# Designing a minibinder against a Streptomyces polyketide cyclase

The target is a polyketide cyclase from Streptomyces.

Target sequence: MASTEASELLALMERFAAAWNRHDIDALMSCMHPDGIYEASTGAGRDGERFSGESAVRDGYQSLLDRMPDAQWHDARHFVAGDRGVTEWTFTATKPNGARIETDGCDLLTFREGLIVRKSSLRKIRPDQPAD

Starting binder sequence: MLTEEEKVKLRKKVRKLFKELMEIIPDAPGAQKFANMLADIYEKAPYAVTREDYEEVIRLAEELIRDVKKALKKKNQ

Co-folded model of the target and the binder:
């Protein structure tokens, strides 16, 4: 377990990132611990909009994918240290009015039992970009 | 204070309304104006905390649906 855990967590993070880019909600949830927490990059709280537990986390991920159906996370780079990880990416999406989001960000991850128990996402604050 | 289950229910209602708007706006006269209004509502939704916040988002989305459908009705006459 301990000697191979970093490589297994990196594989999990790669699987998770790929699932986001495919908009595959079932694959995303397969990476999440049942007690998982999702903290979105937007929302009223200091930790963003927070979703706790399997049903709420699924709801939060689905809401994001529905709002931005062309969302993509480019150039993912993964780092693991013990039970913590970071995935850096560049996020792109098109808003309903055609305006573009293009900005760097990251996922702060905590792992438990080989699964993601916390995904806390951060993005740079950047004005919307012109429509393509 | 809303429970997680109550938030899930309210968010599902919001998502359903947004999905309908995404489907009908492209065909309406004045589609860009309606798309801008939808984008404004999208910006508000993640910040909903109280029942009243969610109900305001729902009200805005329902009002927009009525306006888009009204515009579509004129197009089809």
């Amino acid at each position: 377990m301990a000697s191979t855990e970093a490589s297994e967590l990196l594989a999990l993070m790669e699987r998770f990132a790929a699932a986001w880019n495919r908009h595959d909600i079932d694959a995303l949830m397969s990476c999440m611990h049942p007690d998982g927490i999702y903290e979105a990059s937007t929302g009223a709280g200091r930790d963003g909009e927070r979703f706790s537990g399997e049903s709420a986390v699924r709801d939060g991920y689905q809401s994001l994918l529905d709002r931005m159906p062309d969302a993509q996370w480019h150039d993912a780079r993964h780092f693991v240290a013990g039970d913590r990880g970071v995935t850096e990416w560049t996020f792109t999406a098109t808003k309903p009015n055609g305006a573009r989001i293009e900005t760097d960000g990251c996922d702060l991850l905590t792992f438990r039992e080989g699964l993601i128990v916390r995904k806390s996402s951060l993005r740079k604050i950047r004005p919307d970009q012109p429509a393509d | 204070m809303l429970t997680e289950e109550e938030k899930v229910k309210l968010r599902k209602k919001v998502r359903k309304l947004f999905k309908e708007l995404m489907e009908i706006i492209p065909d309406a006269p004045g589609a860009q104006k309606f798309a801008n209004m939808l984008a404004d509502i999208y910006e508000k939704a993640p910040y909903a905390v109280t029942r009243e916040d969610y109900e305001e988002v729902i009200r805005l989305a329902e009002e927009l649906i009525r306006d888009v459908k009204k515009a579509l009705k004129k197009k089809n006459q």

Every structure and binding outcome described here is a computational prediction, not a measurement.

## Along the binder's helices

What does Ala39Glu do in the binder's second helix, where the alanine rests against the target's Asn97? The variant is a far better predicted binder and becomes the best design so far. Glu39 keeps that contact and forms salt bridges with the target's Arg67 and Lys95. The likely reason is that its long, acidic side chain pairs with positive charges that alanine cannot engage.

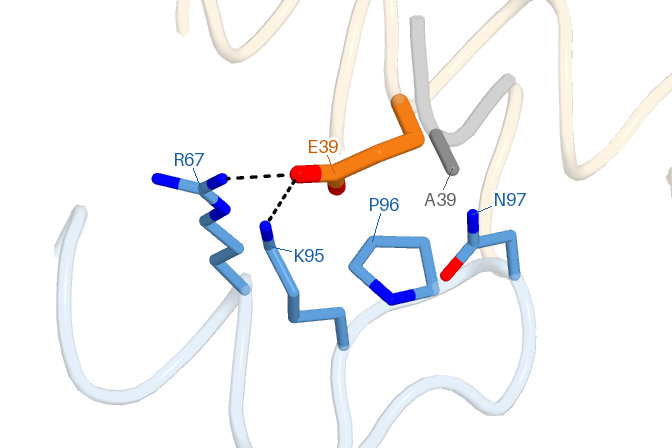
Ala39Glu near Arg67, Lys95 and Asn97, with the old side chain in gray, the new one in orange and target residues in blue. Only one of the repeated predictions is pictured each time, with dashes for its possible hydrogen bonds; a bond that most other predictions lack is treated as absent in the text.

How does Lys12Arg + Asn36His + Glu43Tyr fare, given that Lys12 grazes the target's Ser55 and Asp59, Asn36 grazes its Asn97, and Glu43 pairs with its Lys95? The calculation strongly disfavors it. Arg12 and His36 engage their neighbors more closely, but Tyr43 has no stable partner, and the binder's Arg15 loses its salt bridge to the target's Asp66. Lost charge pairing may outweigh the gains, though no single change can be blamed.

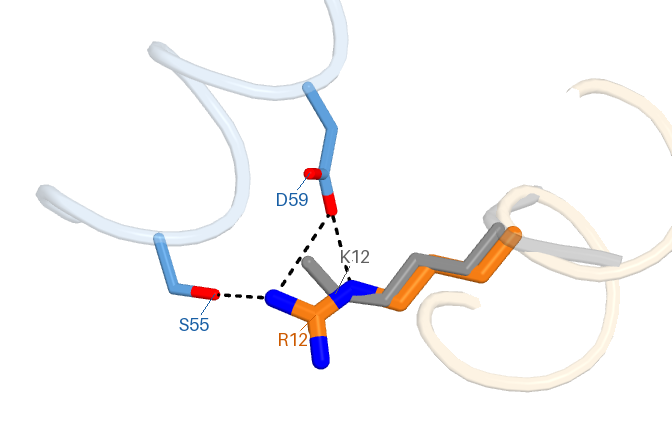
Lys12Arg beside the target's Ser55 and Asp59.

What follows from Val8Asp + Phe18Leu + Leu60Glu, where only Val8, in the first helix, touches the target, at Ala56? The predicted effect is positive, and this variant, which retains Glu39, becomes the best design so far. Asp8 only brushes Ala56, while Leu18 and Glu60 make no lasting target contact. Elsewhere, the binder's Lys12 gains a hydrogen bond to the target's Ser55, and its Met22 settles against the target's Pro69. The contacts do not reveal which change helps.

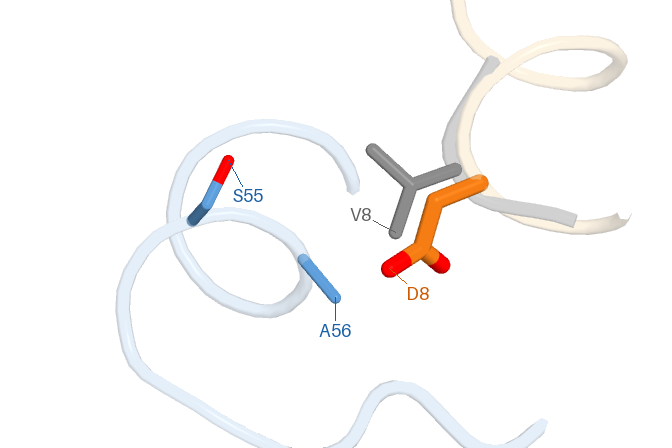
Val8Asp beside the target's Ser55 and Ala56.

## The acidic face of the second helix

What about Met1Gly + Lys13Glu + Glu39Asp? Met1 and Lys13 have no steady target partners, whereas Glu39 bridges the target's Arg67 and Lys95. The combination is predicted to be tolerated, with no clear gain, so it is not carried forward. Gly1 and Glu13 stay out of the interface, and Asp39 keeps the salt bridges, suggesting that charge matters more than length here.

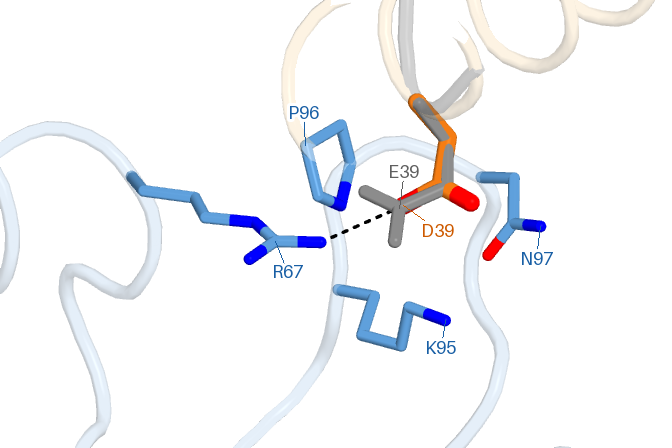
Glu39Asp near the target's Arg67, Lys95 and Asn97.

What happens with Glu39Asp + Glu43Asp + Glu60Leu? Glu39 and Glu43 each pair with the target's Arg67 and Lys95, and Glu60, in the third helix, has no target partner. The predicted effect is about neutral, and the best design so far stands. Asp39 bridges to Arg67 and hydrogen-bonds to the target's Asn97, while Asp43 keeps its pairings, so the shorter acids apparently suffice. Restoring Leu60 has no evident cost in this company.

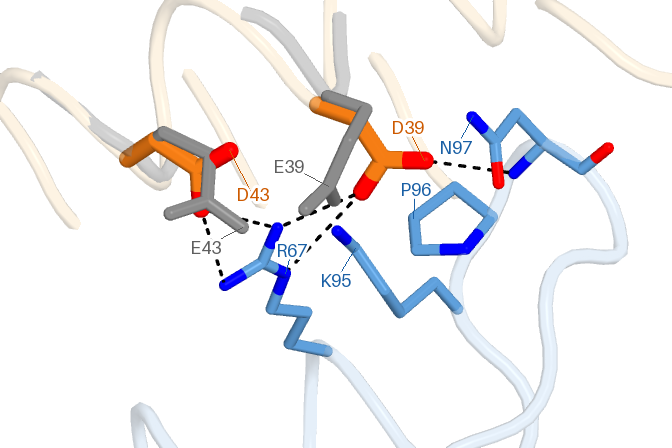
Glu39Asp + Glu43Asp facing the target's Arg67, Lys95 and Asn97.

## The arginines of the first helix and their surroundings

How does the binder respond to Arg15Ala + Glu43Asp + Tyr47His? Arg15 forms salt bridges with the target's Asp59 and Asp66 and lies against its Gln62 and Ser63. Glu43 pairs with the target's Arg67 and Lys95, and Tyr47 covers its Gly43 and Ala44. The set is predicted to be severely damaging. Ala15 loses hold of the target, Asp43 keeps only Arg67, and His47 only Gly43. Removing a positive charge from this acidic helix is a plausible cause, but His47 may contribute.

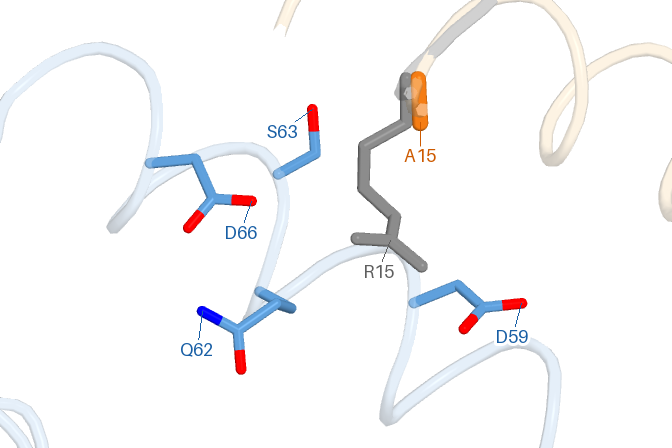
Arg15Ala opposite the target's Asp59, Gln62, Ser63 and Asp66.

What is the effect of Arg11Gln + Lys16Ala + Glu39Asp? On the target, Arg11 forms a salt bridge with Glu49, hydrogen-bonds to the Arg50 backbone and leans on Phe51, while Glu39 bridges Arg67 and Lys95. Lys16 has no steady partner. This is a much poorer predicted binder. Gln11 manages only a hydrogen bond to Glu49, and Asp39 keeps its bridges but lies near the target's like-charged Asp128. Since Asp39 was tolerated earlier, suspicion falls mainly on losing Arg11.

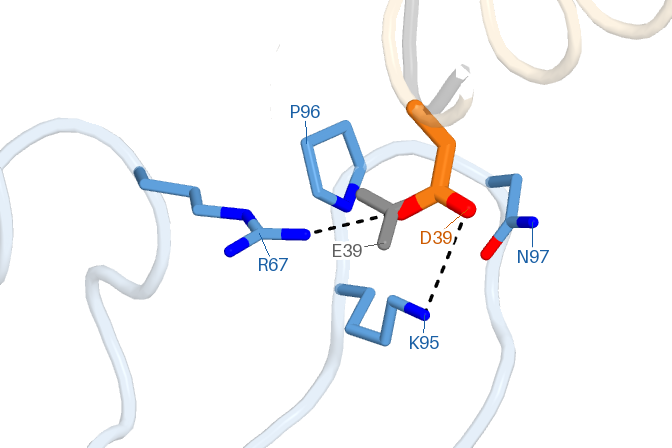
Glu39Asp among the target's Arg67, Lys95, Pro96 and Asn97.

What does Glu43Asp do alone, shortening the acid that pairs with the target's Arg67 and Lys95? It is predicted to be tolerated, without displacing the best design so far. Asp43 bridges only to Arg67, which appears sufficient. This points to the other changes as the trouble in Arg15Ala + Glu43Asp + Tyr47His.

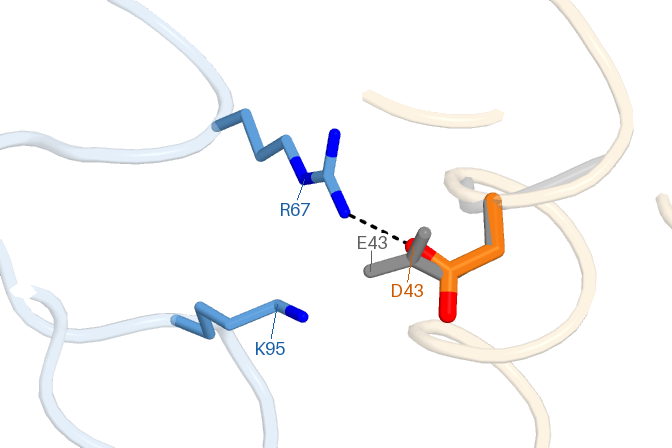
Glu43Asp beside the target's Arg67 and Lys95.

How does Arg11Ala + Leu38Met + Glu43Gly turn out? Arg11 holds the target's Glu49, Arg50 and Phe51, Leu38 rests on its Pro96, and Glu43 pairs with its Arg67 and Lys95. The predicted effect is strongly negative. Met38 still meets Pro96, but Ala11 and Gly43 lose their partners and the binder shifts on the target. Removing charged anchors from both contacting helices probably loosens the fit.

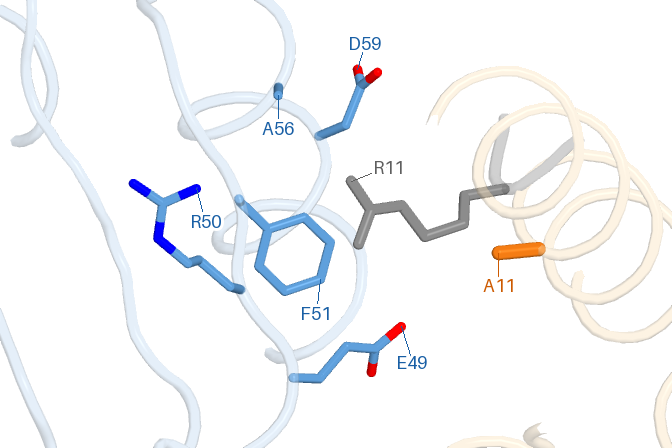
Arg11Ala near the target's Glu49, Arg50 and Phe51.

What if Arg11Asn is the only change, replacing the side chain that spans the target's Glu49, Arg50 and Phe51? The calculation disfavors it heavily. Asn11 hardly reaches Glu49, and the other links disappear. With the change isolated, the inference is firmer: this strand seems to call for arginine's reach and positive charge, which a short, neutral amide cannot supply.

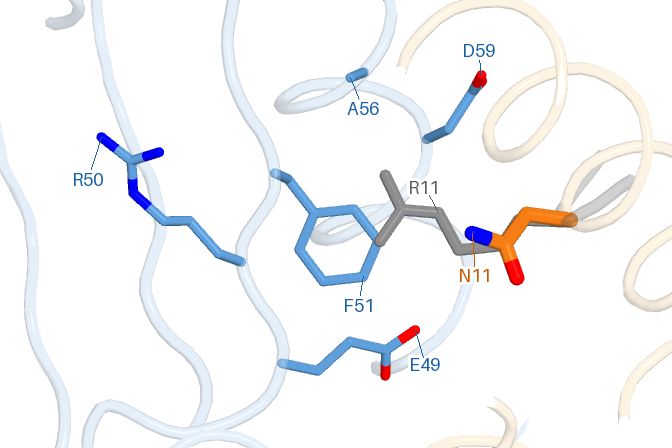
Arg11Asn near the target's Glu49, Arg50 and Phe51.

Where does Asp8Leu + Arg11Gly + Ala35Leu lead? Asp8 skims the target's Ala56, Arg11 holds its Glu49, Arg50 and Phe51, and Ala35 skims its Pro96 and Asn97. The variant is a poorer predicted binder, though by less than the preceding Arg11 replacements. Gly11 has no steady contact, but Leu8 lies against Phe51 and Ala56, and Leu35 against Pro96. The binder's Arg15 also trades the target's Asp59 for Glu49 as a salt-bridge partner. These new contacts may partly offset the missing arginine.

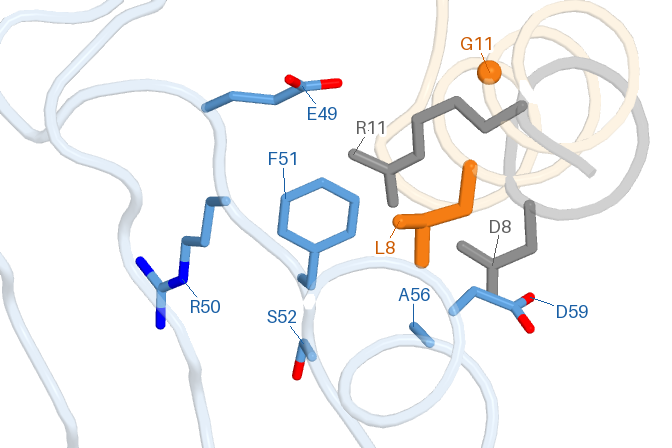
Arg11Gly + Asp8Leu near the target's Glu49, Phe51 and Ala56.

What comes of Arg11Tyr + Glu43Arg + Tyr47Phe? Arg11 and Glu43 supply salt bridges to the target's Glu49 and to its Arg67 and Lys95, respectively, and Tyr47 lies over its Gly43 and Ala44. The combination is predicted to be highly damaging. Tyr11 touches the target's Phe51 and Asp59 and hydrogen-bonds to its Ser63, but loses Glu49. Arg43 finds no partner, as expected for a positive charge facing a basic patch, while Phe47 preserves the packing. The lost charge pairs are the likeliest explanation.

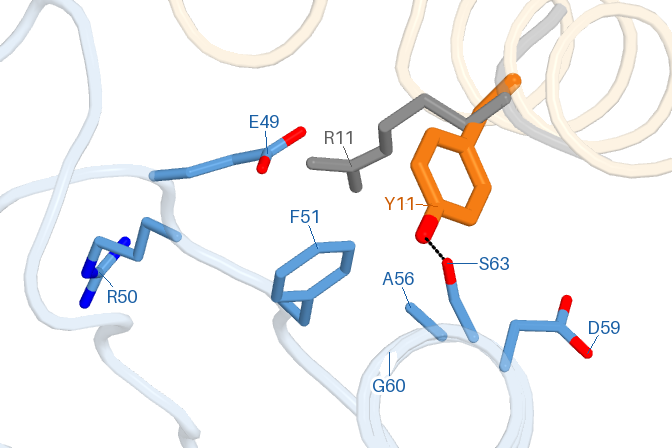
Arg11Tyr among the target's Glu49, Phe51, Asp59 and Ser63.

## The target's loops and neighboring helix

What does Tyr47Ala do at the end of the second helix, where the ring covers the target's Gly43 and Ala44? The predicted effect is negative. Ala47 makes only glancing contact with Ala44. Such small loop residues leave the backbone exposed, and a broad, flat ring probably covers it better than a methyl group can.

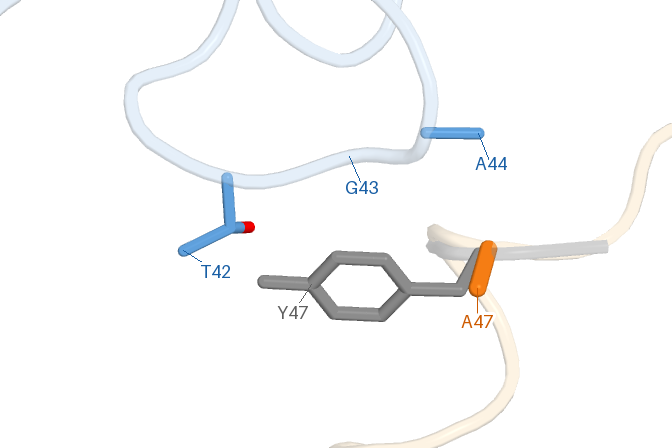
Tyr47Ala beside the target's Thr42, Gly43 and Ala44.

How does Lys12Tyr + Ala35Lys + Tyr42Arg perform? Lys12 contacts the target's Ser55 and Asp59, Ala35 brushes its Pro96 and Asn97, and Tyr42 rests against its Arg67 and Pro96. The variant is a far poorer predicted binder. The calculation cannot place it reliably on the target, so its contacts are unknown. Added positive charge near the target's Arg67 and Lys95 could be responsible, but that is conjecture.

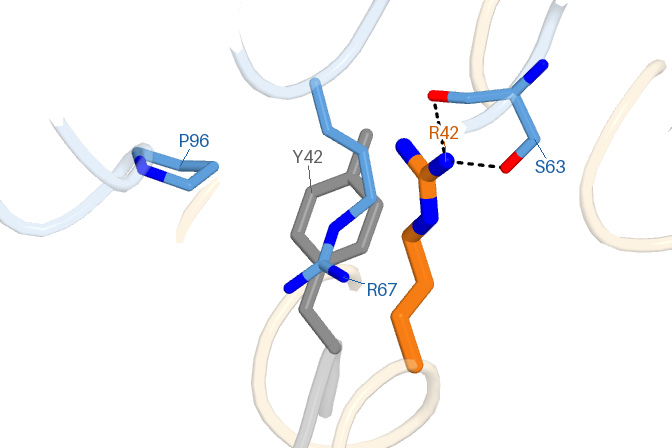
Tyr42Arg near the target's Ser63, Arg67 and Pro96.

And Lys12Ile by itself, where the lysine hydrogen-bonds to the target's Ser55 and lies along its Asp59? Predicted binding is essentially unchanged, and the best design so far keeps Lys12. Ile12 still touches Asp59 but gives up the hydrogen bond, suggesting that neither this bond nor the charge is essential.

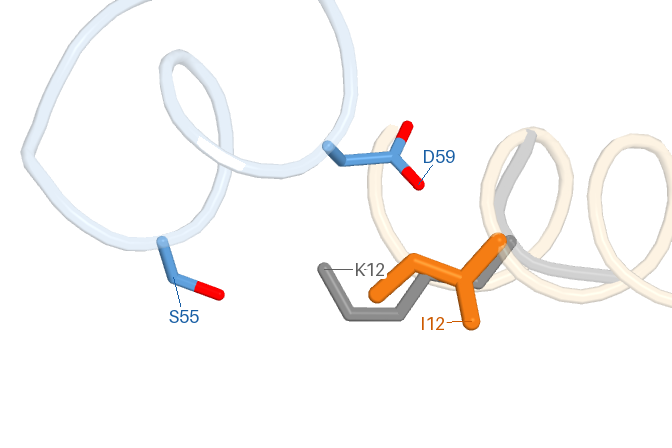
Lys12Ile beside the target's Ser55 and Asp59.

What results from Tyr42Asp, which replaces the ring lying against the target's Arg67 and Pro96? It is strongly disfavored by the calculation. Asp42 gains a salt bridge to Arg67 but leaves Pro96, and the binder's Met22 slips off the target's Pro69. Aromatic rings pack well against proline and arginine, and here that packing seems worth more than another charge pair.

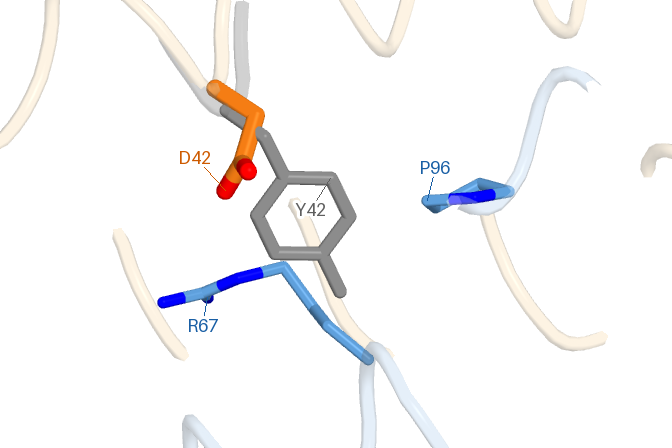
Tyr42Asp beside the target's Arg67 and Pro96.

How does Asp8Glu + Lys19Thr + Met22Lys compare? Asp8 grazes the target's Ala56, Lys19 forms a salt bridge with its Asp66, and Met22 nestles against its Pro69 and Pro96. The predicted effect is sharply negative. Glu8 hydrogen-bonds to the target's Ser55 but approaches its like-charged Asp59, and Thr19 scarcely meets Asp66. Lys22 abandons the prolines for Asp66 and the target's Arg67. Repulsion, a lost salt bridge and lost nonpolar packing could each contribute.

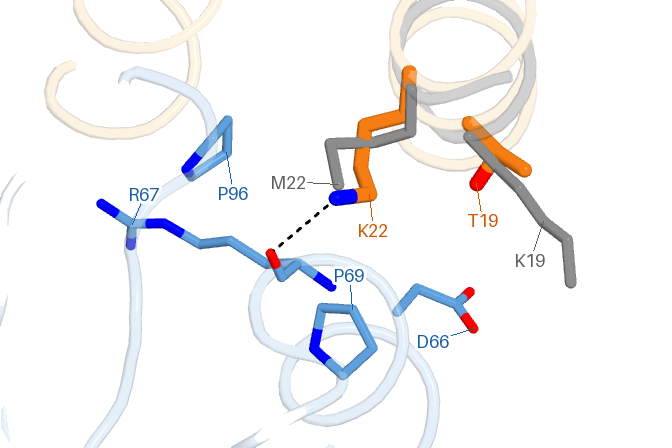
Met22Lys + Lys19Thr near the target's Asp66, Arg67, Pro69 and Pro96.

## The whole interface

The best design overall carries Ala39Glu together with Val8Asp + Phe18Leu + Leu60Glu. It is a far better predicted binder than the starting design, and its interface is modelled with confidence.

Final binder sequence: MLTEEEKDKLRKKVRKLLKELMEIIPDAPGAQKFANMLEDIYEKAPYAVTREDYEEVIREAEELIRDVKKALKKKNQ

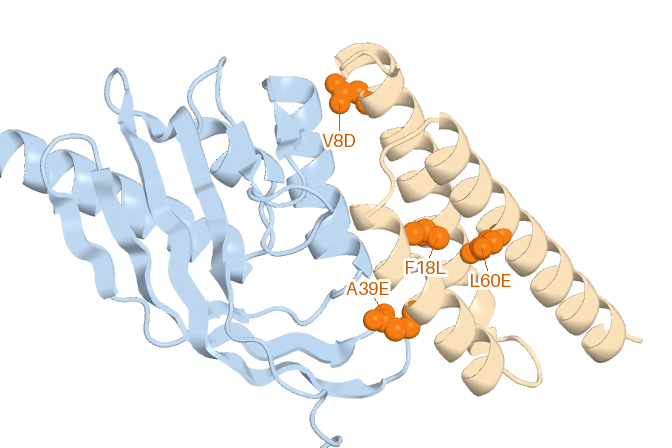
The final complex, with the target in pale blue, the binder in pale orange and side chains that differ from the start as orange spheres.

On the binder's first helix, the predictions favor long, positive side chains. Arg11, facing the target's Glu49, Arg50 and Phe51, has the firmest support. Arg15 and Lys19, facing the target's acidic helix around Asp59 and Asp66, also look valuable, though they were changed only in combinations. Position 12 accepts isoleucine as well as lysine.

On the second helix, the predictions favor acids at positions 39 and 43, opposite the target's Arg67 and Lys95, with either glutamate or aspartate serving. They also favor aromatic rings at 42, against the target's Arg67 and Pro96, and at 47, over its Gly43 and Ala44. Nonpolar Met22 and Leu38 cover the target's prolines, although their individual contributions are untested.

The changes to avoid, by these predictions, are replacing Arg11, shrinking the ring at 47 to alanine, and trading the ring at 42 for a charge, even one that makes a salt bridge. With less certainty, the same goes for removing the acid at 43, adding positive charge opposite the target's basic patch, or putting a charge at 22.